# Editing a minibinder against a Sporomusa ATP-binding protein

The surface this binder covers combines an exposed β-strand, the loop leading into it and one face of a neighboring helix. It belongs to an ATP-binding protein from Sporomusa, possibly a single domain of it.

Target sequence: MSGLFHQGAKLQTFITRFKIYDKEQIPAFREQVRGVLGESDAGLLYVGFNEALNNAIAHSQALNNPVQPILVKLVIIKGKIIIIRIKNQQGGFSGNQLLTAIRTIRGDPFETVVDKESQRGLMLIDAIFDKVCYSRNGREIMMVKRLREKAG

Starting binder, 71 residues: DIVFDELDEEAIMTVIIEPEGDEVDLDALKAPFKDSKGVKIAKKDNTIYVAIYANDDKNALAKLKAAFDAQ

Here is the predicted structure of the unmutated complex.
Amino acid sequence: MSGLFHQGAKLQTFITRFKIYDKEQIPAFREQVRGVLGESDAGLLYVGFNEALNNAIAHSQALNNPVQPILVKLVIIKGKIIIIRIKNQQGGFSGNQLLTAIRTIRGDPFETVVDKESQRGLMLIDAIFDKVCYSRNGREIMMVKRLREKAG
Amino acid sequence: DIVFDELDEEAIMTVIIEPEGDEVDLDALKAPFKDSKGVKIAKKDNTIYVAIYANDDKNALAKLKAAFDAQ
């Protein structure tokens, strides 16, 4: 019997934290995340991660001065529950209001639209993950996915 | 002694592994990194702490997760 038979022994929590201070670090961080999530949910989790990271980068640059680290936390529970949190140290936008509008009226919330690219990215994120919400100040997004067993 | 909290200032990535019952084979986790100078792995109170200080292995997280999943 070669290899592991997945006999239910992998009941552990895996928590990874990144601090991104510099734009030169970003390609390496994407590659690290690809190595972990790149095949999860047929690659959709990696797509959703990158959309959320791109939003955080864009909002960090828009607020400018000085560059503050983007904080990323990736939690994998028993290989089944994926939790991703991405936090800016500055700025924020009314992400929860936009999410509510996306879920209710198909994404045209007059008061909460920051730009079309952020709106389209957030729609994609909300379609990929089971739970998506922002912190009250709009600086941190949390995304949760429960991976189903092979049949589901 | 000093835990990985103070190493976070220089680490580009930190990983915390919280096992749920079975003891993690620390040597198995270290094996993929035996020739790596920028990776430190320590155990405290059944929790595994990993600090990665150098960007010379773009697959470091995947290697660590694979070694962990093989437990």

All structures and binding effects described here are computed, not measured.

Initially, the binder's first strand pairs with the target strand around Thr13 to Arg17, while its third helix lies near target Phe14, Gln32 and Val36. Each design is built on and compared with the template, the best binder so far.

## Pro19Ile and Asp57Arg

Pro19Ile with Asp57Arg leaves predicted affinity about the same. In a different pose, strand residue Ile19 meets target Ala9, and loop residue 57 trades its backbone hydrogen bond to target Gln32 for contacts with Thr16, Arg17 and Phe18. Neither edit is kept.

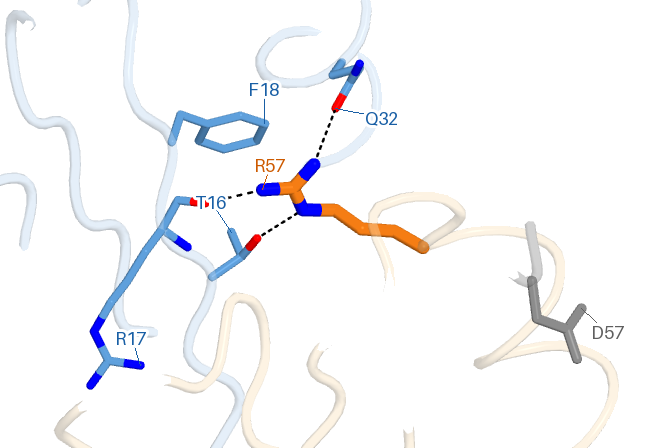
Asp57Arg near target Thr16, Arg17, Phe18 and Gln32, with the old binder overlaid on the new pose (old side chain gray, new orange, target blue). These views use one predicted model apiece and draw its polar contacts as dashes; the text counts only contacts that most of the models share.

## Ala60Leu and Ala70Ile

Ala60Leu with Ala70Ile is expected to reduce affinity sharply. In the template, helical Ala60 hydrogen-bonds through its backbone to target Gln32, and loop residue Ala70 grazes target Lys10. The variant cannot be placed reliably, so the cause is unclear.

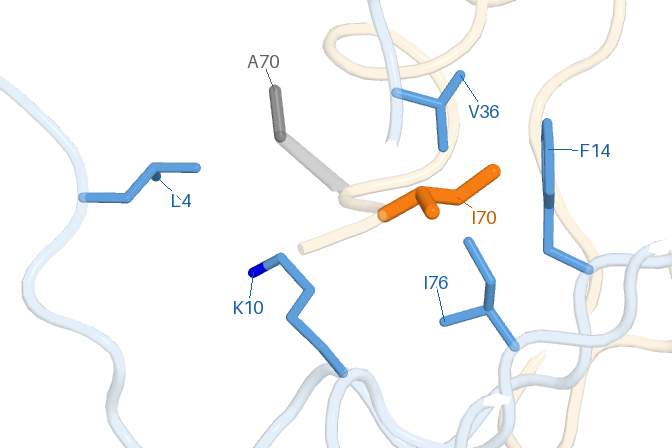
Ala70Ile overlaid on the template's pose, near target Lys10 and Phe14.

## Met13Tyr and Ile16Val

With Met13Tyr and Ile16Val, both in the first strand, predicted affinity is lower. Tyr13 adds a hydrogen bond to target Gln32 but loses methionine's contact with Thr16. Val16 keeps its backbone pairing with target Ile15 and touches Arg17. The rigid ring may fit poorly, though either edit could be responsible.

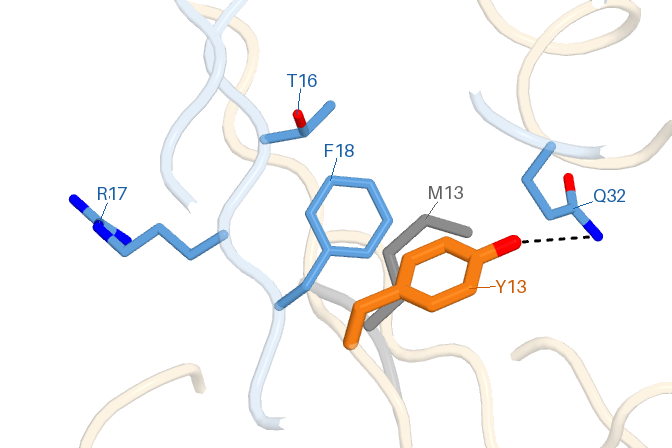
Met13Tyr beside target Thr16, Phe18 and Gln32.

## Leu61Gln

Leu61Gln makes predicted affinity much lower. Leucine reaches from the third helix to target Thr16, Gln32 and Val36. The variant's pose is uncertain, but a polar amide probably pays to shed water in this partly hydrophobic site.

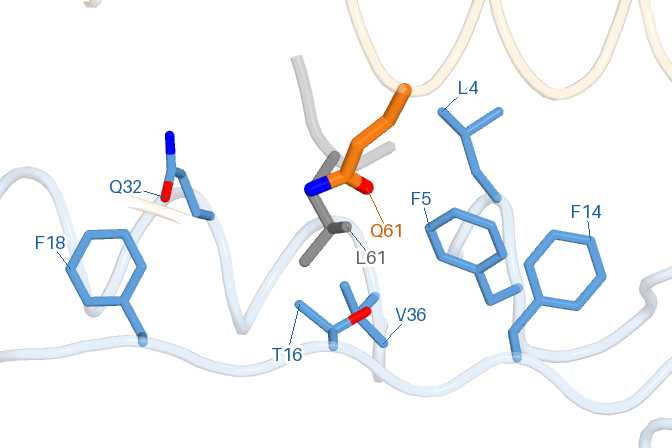
Leu61Gln among target Thr16, Gln32 and Val36.

## Glu20Asp and Ala60Leu

Glu20Asp plus Ala60Leu barely changes predicted affinity, and the template stays. Asp20 still touches target Leu11 and adds backbone pairing, while Leu60 retains the backbone bond to target Gln32. Leucine's tolerance here suggests that Ala70Ile drove the earlier loss.

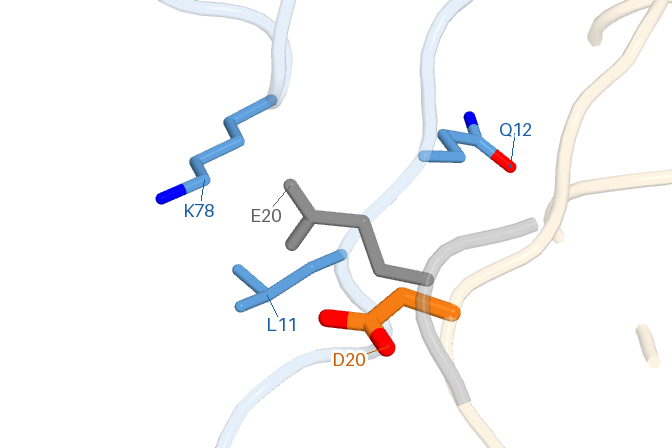
Glu20Asp beside target Leu11 and Gln12.

## Glu18Thr and Lys65Asp

Predicted affinity holds steady with Glu18Thr and Lys65Asp, which are not kept. Thr18 extends the strand pairing from target Thr13 to Gln12. In the third helix, the short Asp65 gives up lysine's contacts with target Phe14 and Val36 and meets Phe5. Gains and losses may cancel.

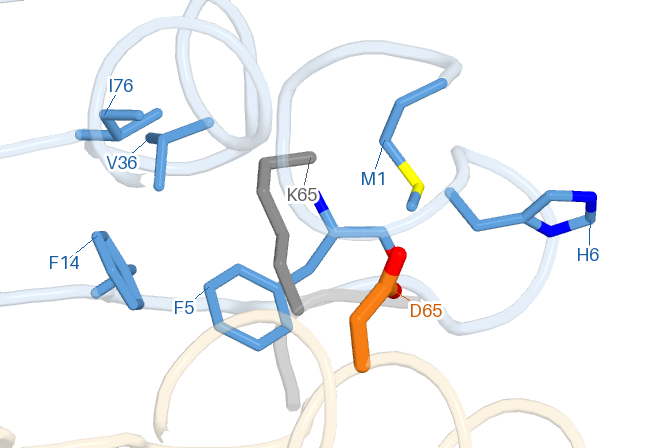
Lys65Asp near target Phe5, Phe14 and Val36.

## Leu61Met and Lys65Glu

Leu61Met with Lys65Glu gives similar predicted affinity, so the template stands. Met61 retains target Val36 and reaches Phe14, losing Thr16 and Gln32, while Glu65 turns to target Gly3 and Leu4. Methionine plausibly preserves the hydrophobic character that glutamine lacks.

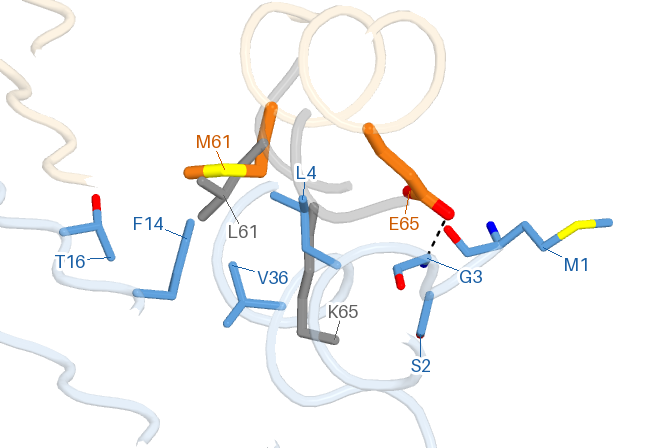
Leu61Met and Lys65Glu near target Gly3, Leu4, Phe14 and Val36.

## Lys65Glu

Lys65Glu alone leaves predicted affinity essentially unchanged and is not adopted. Glutamate leaves target Phe14 and Val36, hydrogen-bonds to Ser2 and touches Leu4. A positive charge appears unnecessary here.

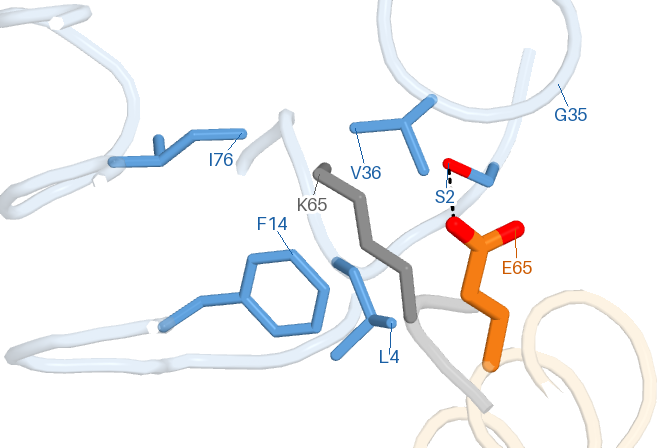
Lys65Glu near target Ser2, Leu4, Phe14 and Val36.

## Glu18Ile and Leu61Arg

Glu18Ile with Leu61Arg is expected to reduce affinity. No trustworthy pose shows what becomes of Glu18's pairing with target Thr13 or Leu61's packing. Burying a charge near target Val36 could be costly, but the edits are not separated.

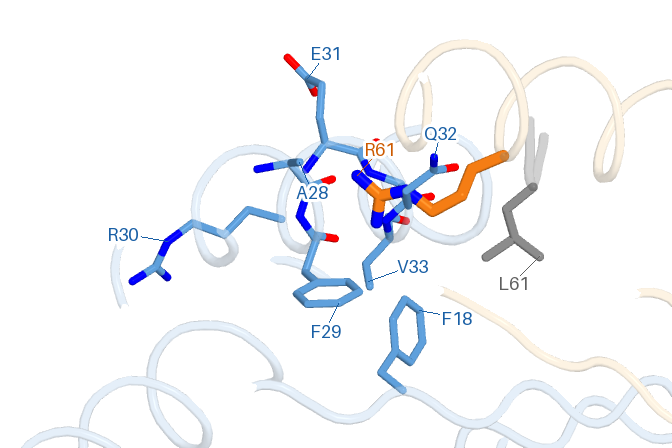
Leu61Arg overlaid on the template's pose, near target Phe18, Phe29 and Gln32.

## Thr14Leu and Val15Leu

Predicted affinity is lower for Thr14Leu with Val15Leu. In the template, Thr14 pairs with target Arg17, and Val15 rests against target Phe14 and Thr16. The new pose is unreliable, but losing β-branched residues, which favor strands, may weaken this edge.

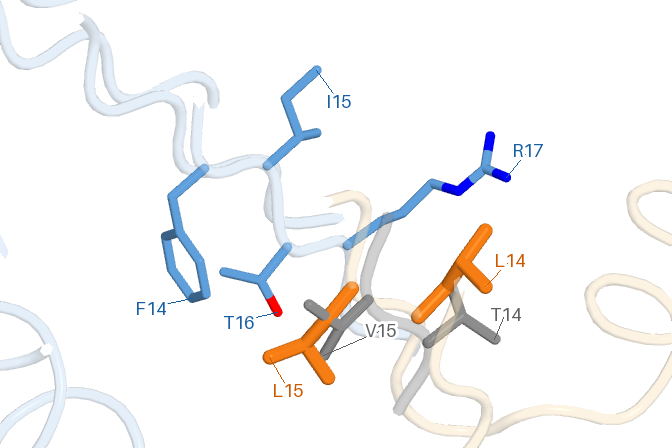
Thr14Leu and Val15Leu opposite target Phe14, Thr16 and Arg17.

## Ala62Gly

Ala62Gly is expected to enhance affinity and becomes the template. Alanine presses against target Gly35, whereas glycine only brushes Gly35 and Val36. Removing the methyl group may let the two helices settle differently, and binder Met13 now reaches target Phe29 instead of Thr16.

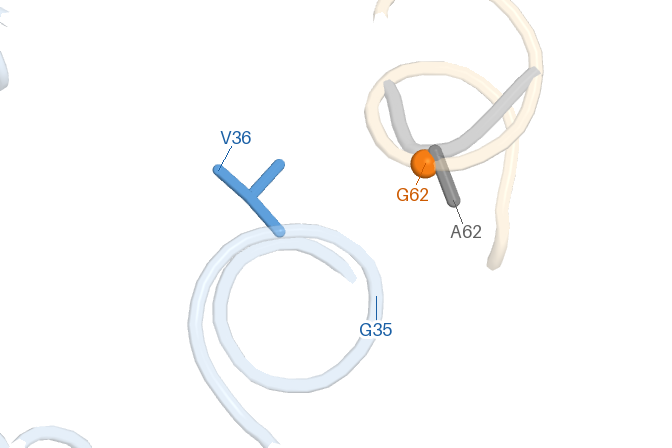
Ala62Gly facing target Gly35 and Val36.

## Lys65Pro

Lys65Pro gives lower predicted affinity. Lysine lies against target Phe14, Val36 and Ile76, while proline only skims Ala9 and Phe14. Since acidic replacements also lose the Phe14 and Val36 contacts without penalty, proline's disruption of the helix is the likelier cause.

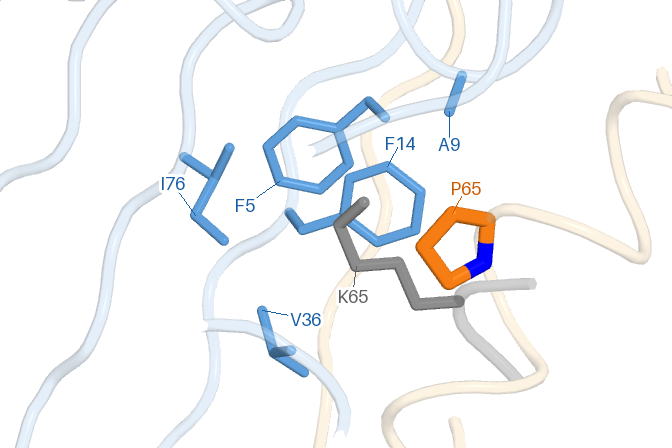
Lys65Pro near target Phe14, Val36 and Ile76.

## Met13Asn and Lys58Val

With Met13Asn and Lys58Val, predicted affinity is higher, and both enter the template. Asn13 gives up target Phe29 and Gln32, keeps Phe18, and hydrogen-bonds to Thr16 and the Arg17 backbone. Loop residue Val58 adds nonpolar contact with target Ala28 beside Glu31. The pose shifts and strand pairing extends to target Lys10, though neither edit can be credited alone.

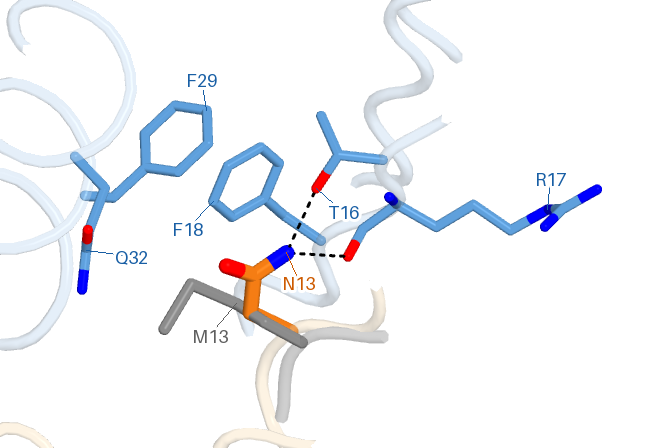
Met13Asn near target Thr16, Arg17 and Phe18.

## Glu18Lys and Val39Ile

Glu18Lys with Val39Ile is expected to reduce affinity greatly. Lys18 keeps backbone pairing with target Thr13 but loses Gln12 and glutamate's other Thr13 contacts. Position 39, in the binder's second strand, makes no persistent target contact before or after.

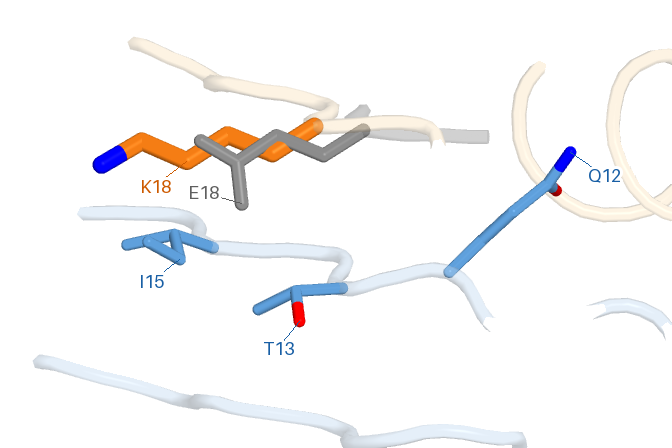
Glu18Lys near target Gln12, Thr13 and Ile15.

## Glu18Lys

On its own, Glu18Lys has little effect on predicted affinity and is not kept. Pairing with target Gln12 and Thr13 survives, although the side-chain hydrogen bond to Thr13 goes. The previous loss therefore points to Val39Ile, alone or in combination, perhaps through disturbed packing within the binder.

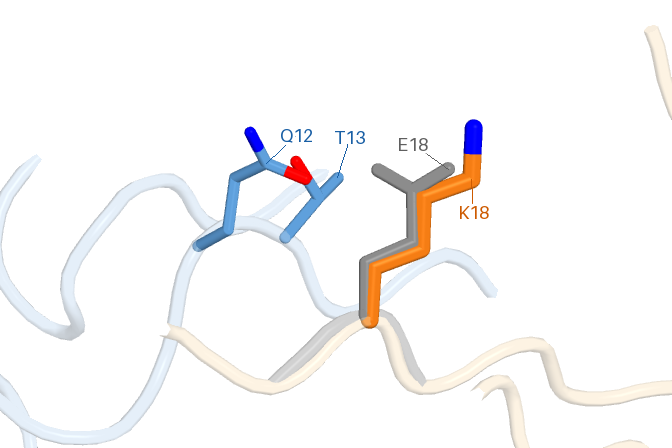
Glu18Lys opposite target Gln12 and Thr13.

## Asn13Ala and Asp69Thr

Asn13Ala with Asp69Thr is expected to enhance affinity, and both are carried forward. Ala13 drops asparagine's hydrogen bonds but still touches target Phe18. Loop residue 69 moves from target Phe5 and His6 to hydrogen-bond with the Gln7, Gly8 and Ala9 backbone and lie against Lys10. Binder Asp22 and Asp25 also engage this target loop. A better fit there may explain the gain, but neither edit is isolated.

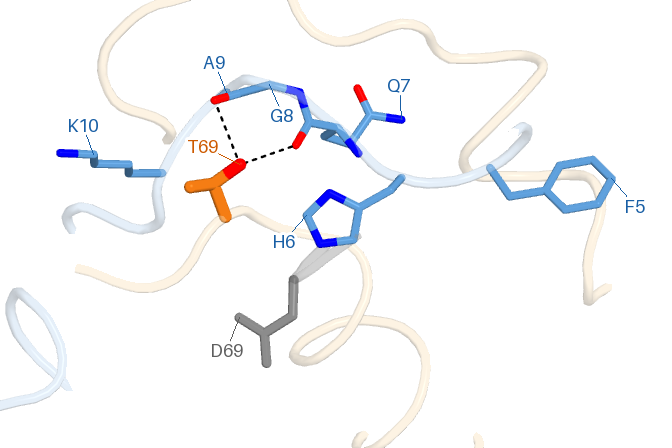
Asp69Thr along the target loop from Phe5 to Lys10.

## Leu64Tyr and Phe68Leu

Predicted affinity is far lower with Leu64Tyr and Phe68Leu, and the pose changes. Helix position 64 loses its faint contact with target Phe14. Phe68 nestles against target Gln7, Ala9 and Leu11, whereas Leu68 merely grazes Phe5 and Gln12. The broad ring may support the target loop, though Tyr64 could also be disruptive.

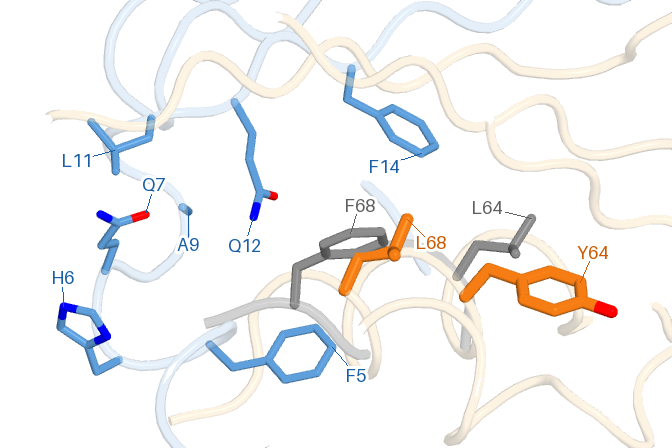
Leu64Tyr and Phe68Leu near target Gln7, Ala9, Leu11 and Phe14.

## Val24Ala

Val24Ala is expected to reduce affinity substantially. This loop valine only lightly contacts target Gln7 and Ala9, and alanine makes no lasting contact. Yet binder Asp25 and Ala67 lose their bonds to target Gln7, and Ala31 loses target Phe5. Valine probably holds its neighbors in position.

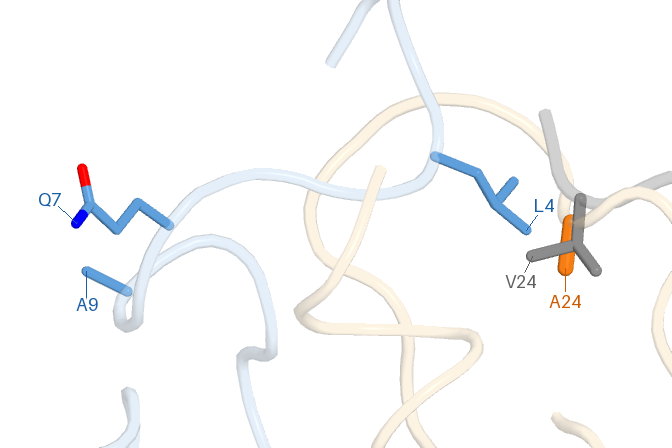
Val24Ala near target Gln7 and Ala9.

## Glu9Trp and Val24Met

Glu9Trp with Val24Met yields much lower predicted affinity. In the template, Glu9 in the first helix just reaches target Lys19. Without a dependable pose, contacts cannot explain the loss, although replacing Val24 is again a suspect.

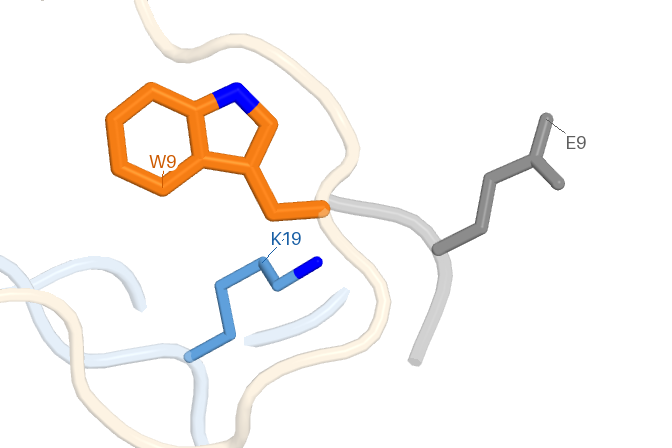
Glu9Trp overlaid on the template's pose, near target Lys19.

## The best design and what the target wants

The best design carries Met13Ala, Lys58Val, Ala62Gly and Asp69Thr. Its interface is modelled confidently, and its predicted affinity is much higher than the starting binder's.

Final sequence: DIVFDELDEEAIATVIIEPEGDEVDLDALKAPFKDSKGVKIAKKDNTIYVAIYANDDVNALGKLKAAFTAQ

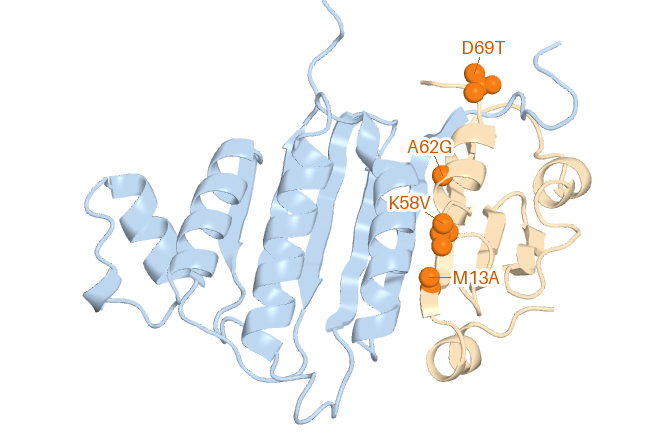
The final complex, with the target pale blue, the binder pale orange and side chains differing from the start as orange spheres.

The predictions favor a binder strand, residues 12 to 20, paired with the target from Lys19 to Lys10. It keeps β-branched residues at 14 and 15, with Val15 and Ile17 against target Phe14. A small residue suffices at 13, and position 18 tolerates either charge, probably because its backbone does the work.

Against the target helix, they favor a hydrophobic leucine or methionine at binder position 61, glycine at 62 opposite target Gly35, and valine at 58 beside target Ala28. Along the target loop, they favor aromatic Phe68, small polar Thr69 and a supporting Val24. Support for positions 13 to 15, 58, 68 and 69 comes only from paired edits.

The predictions disfavor glutamine at 61, proline at 65 and alanine at 24. Less certainly, they also argue against arginine at 61 and extra bulk at 13, 39, 64 or 70.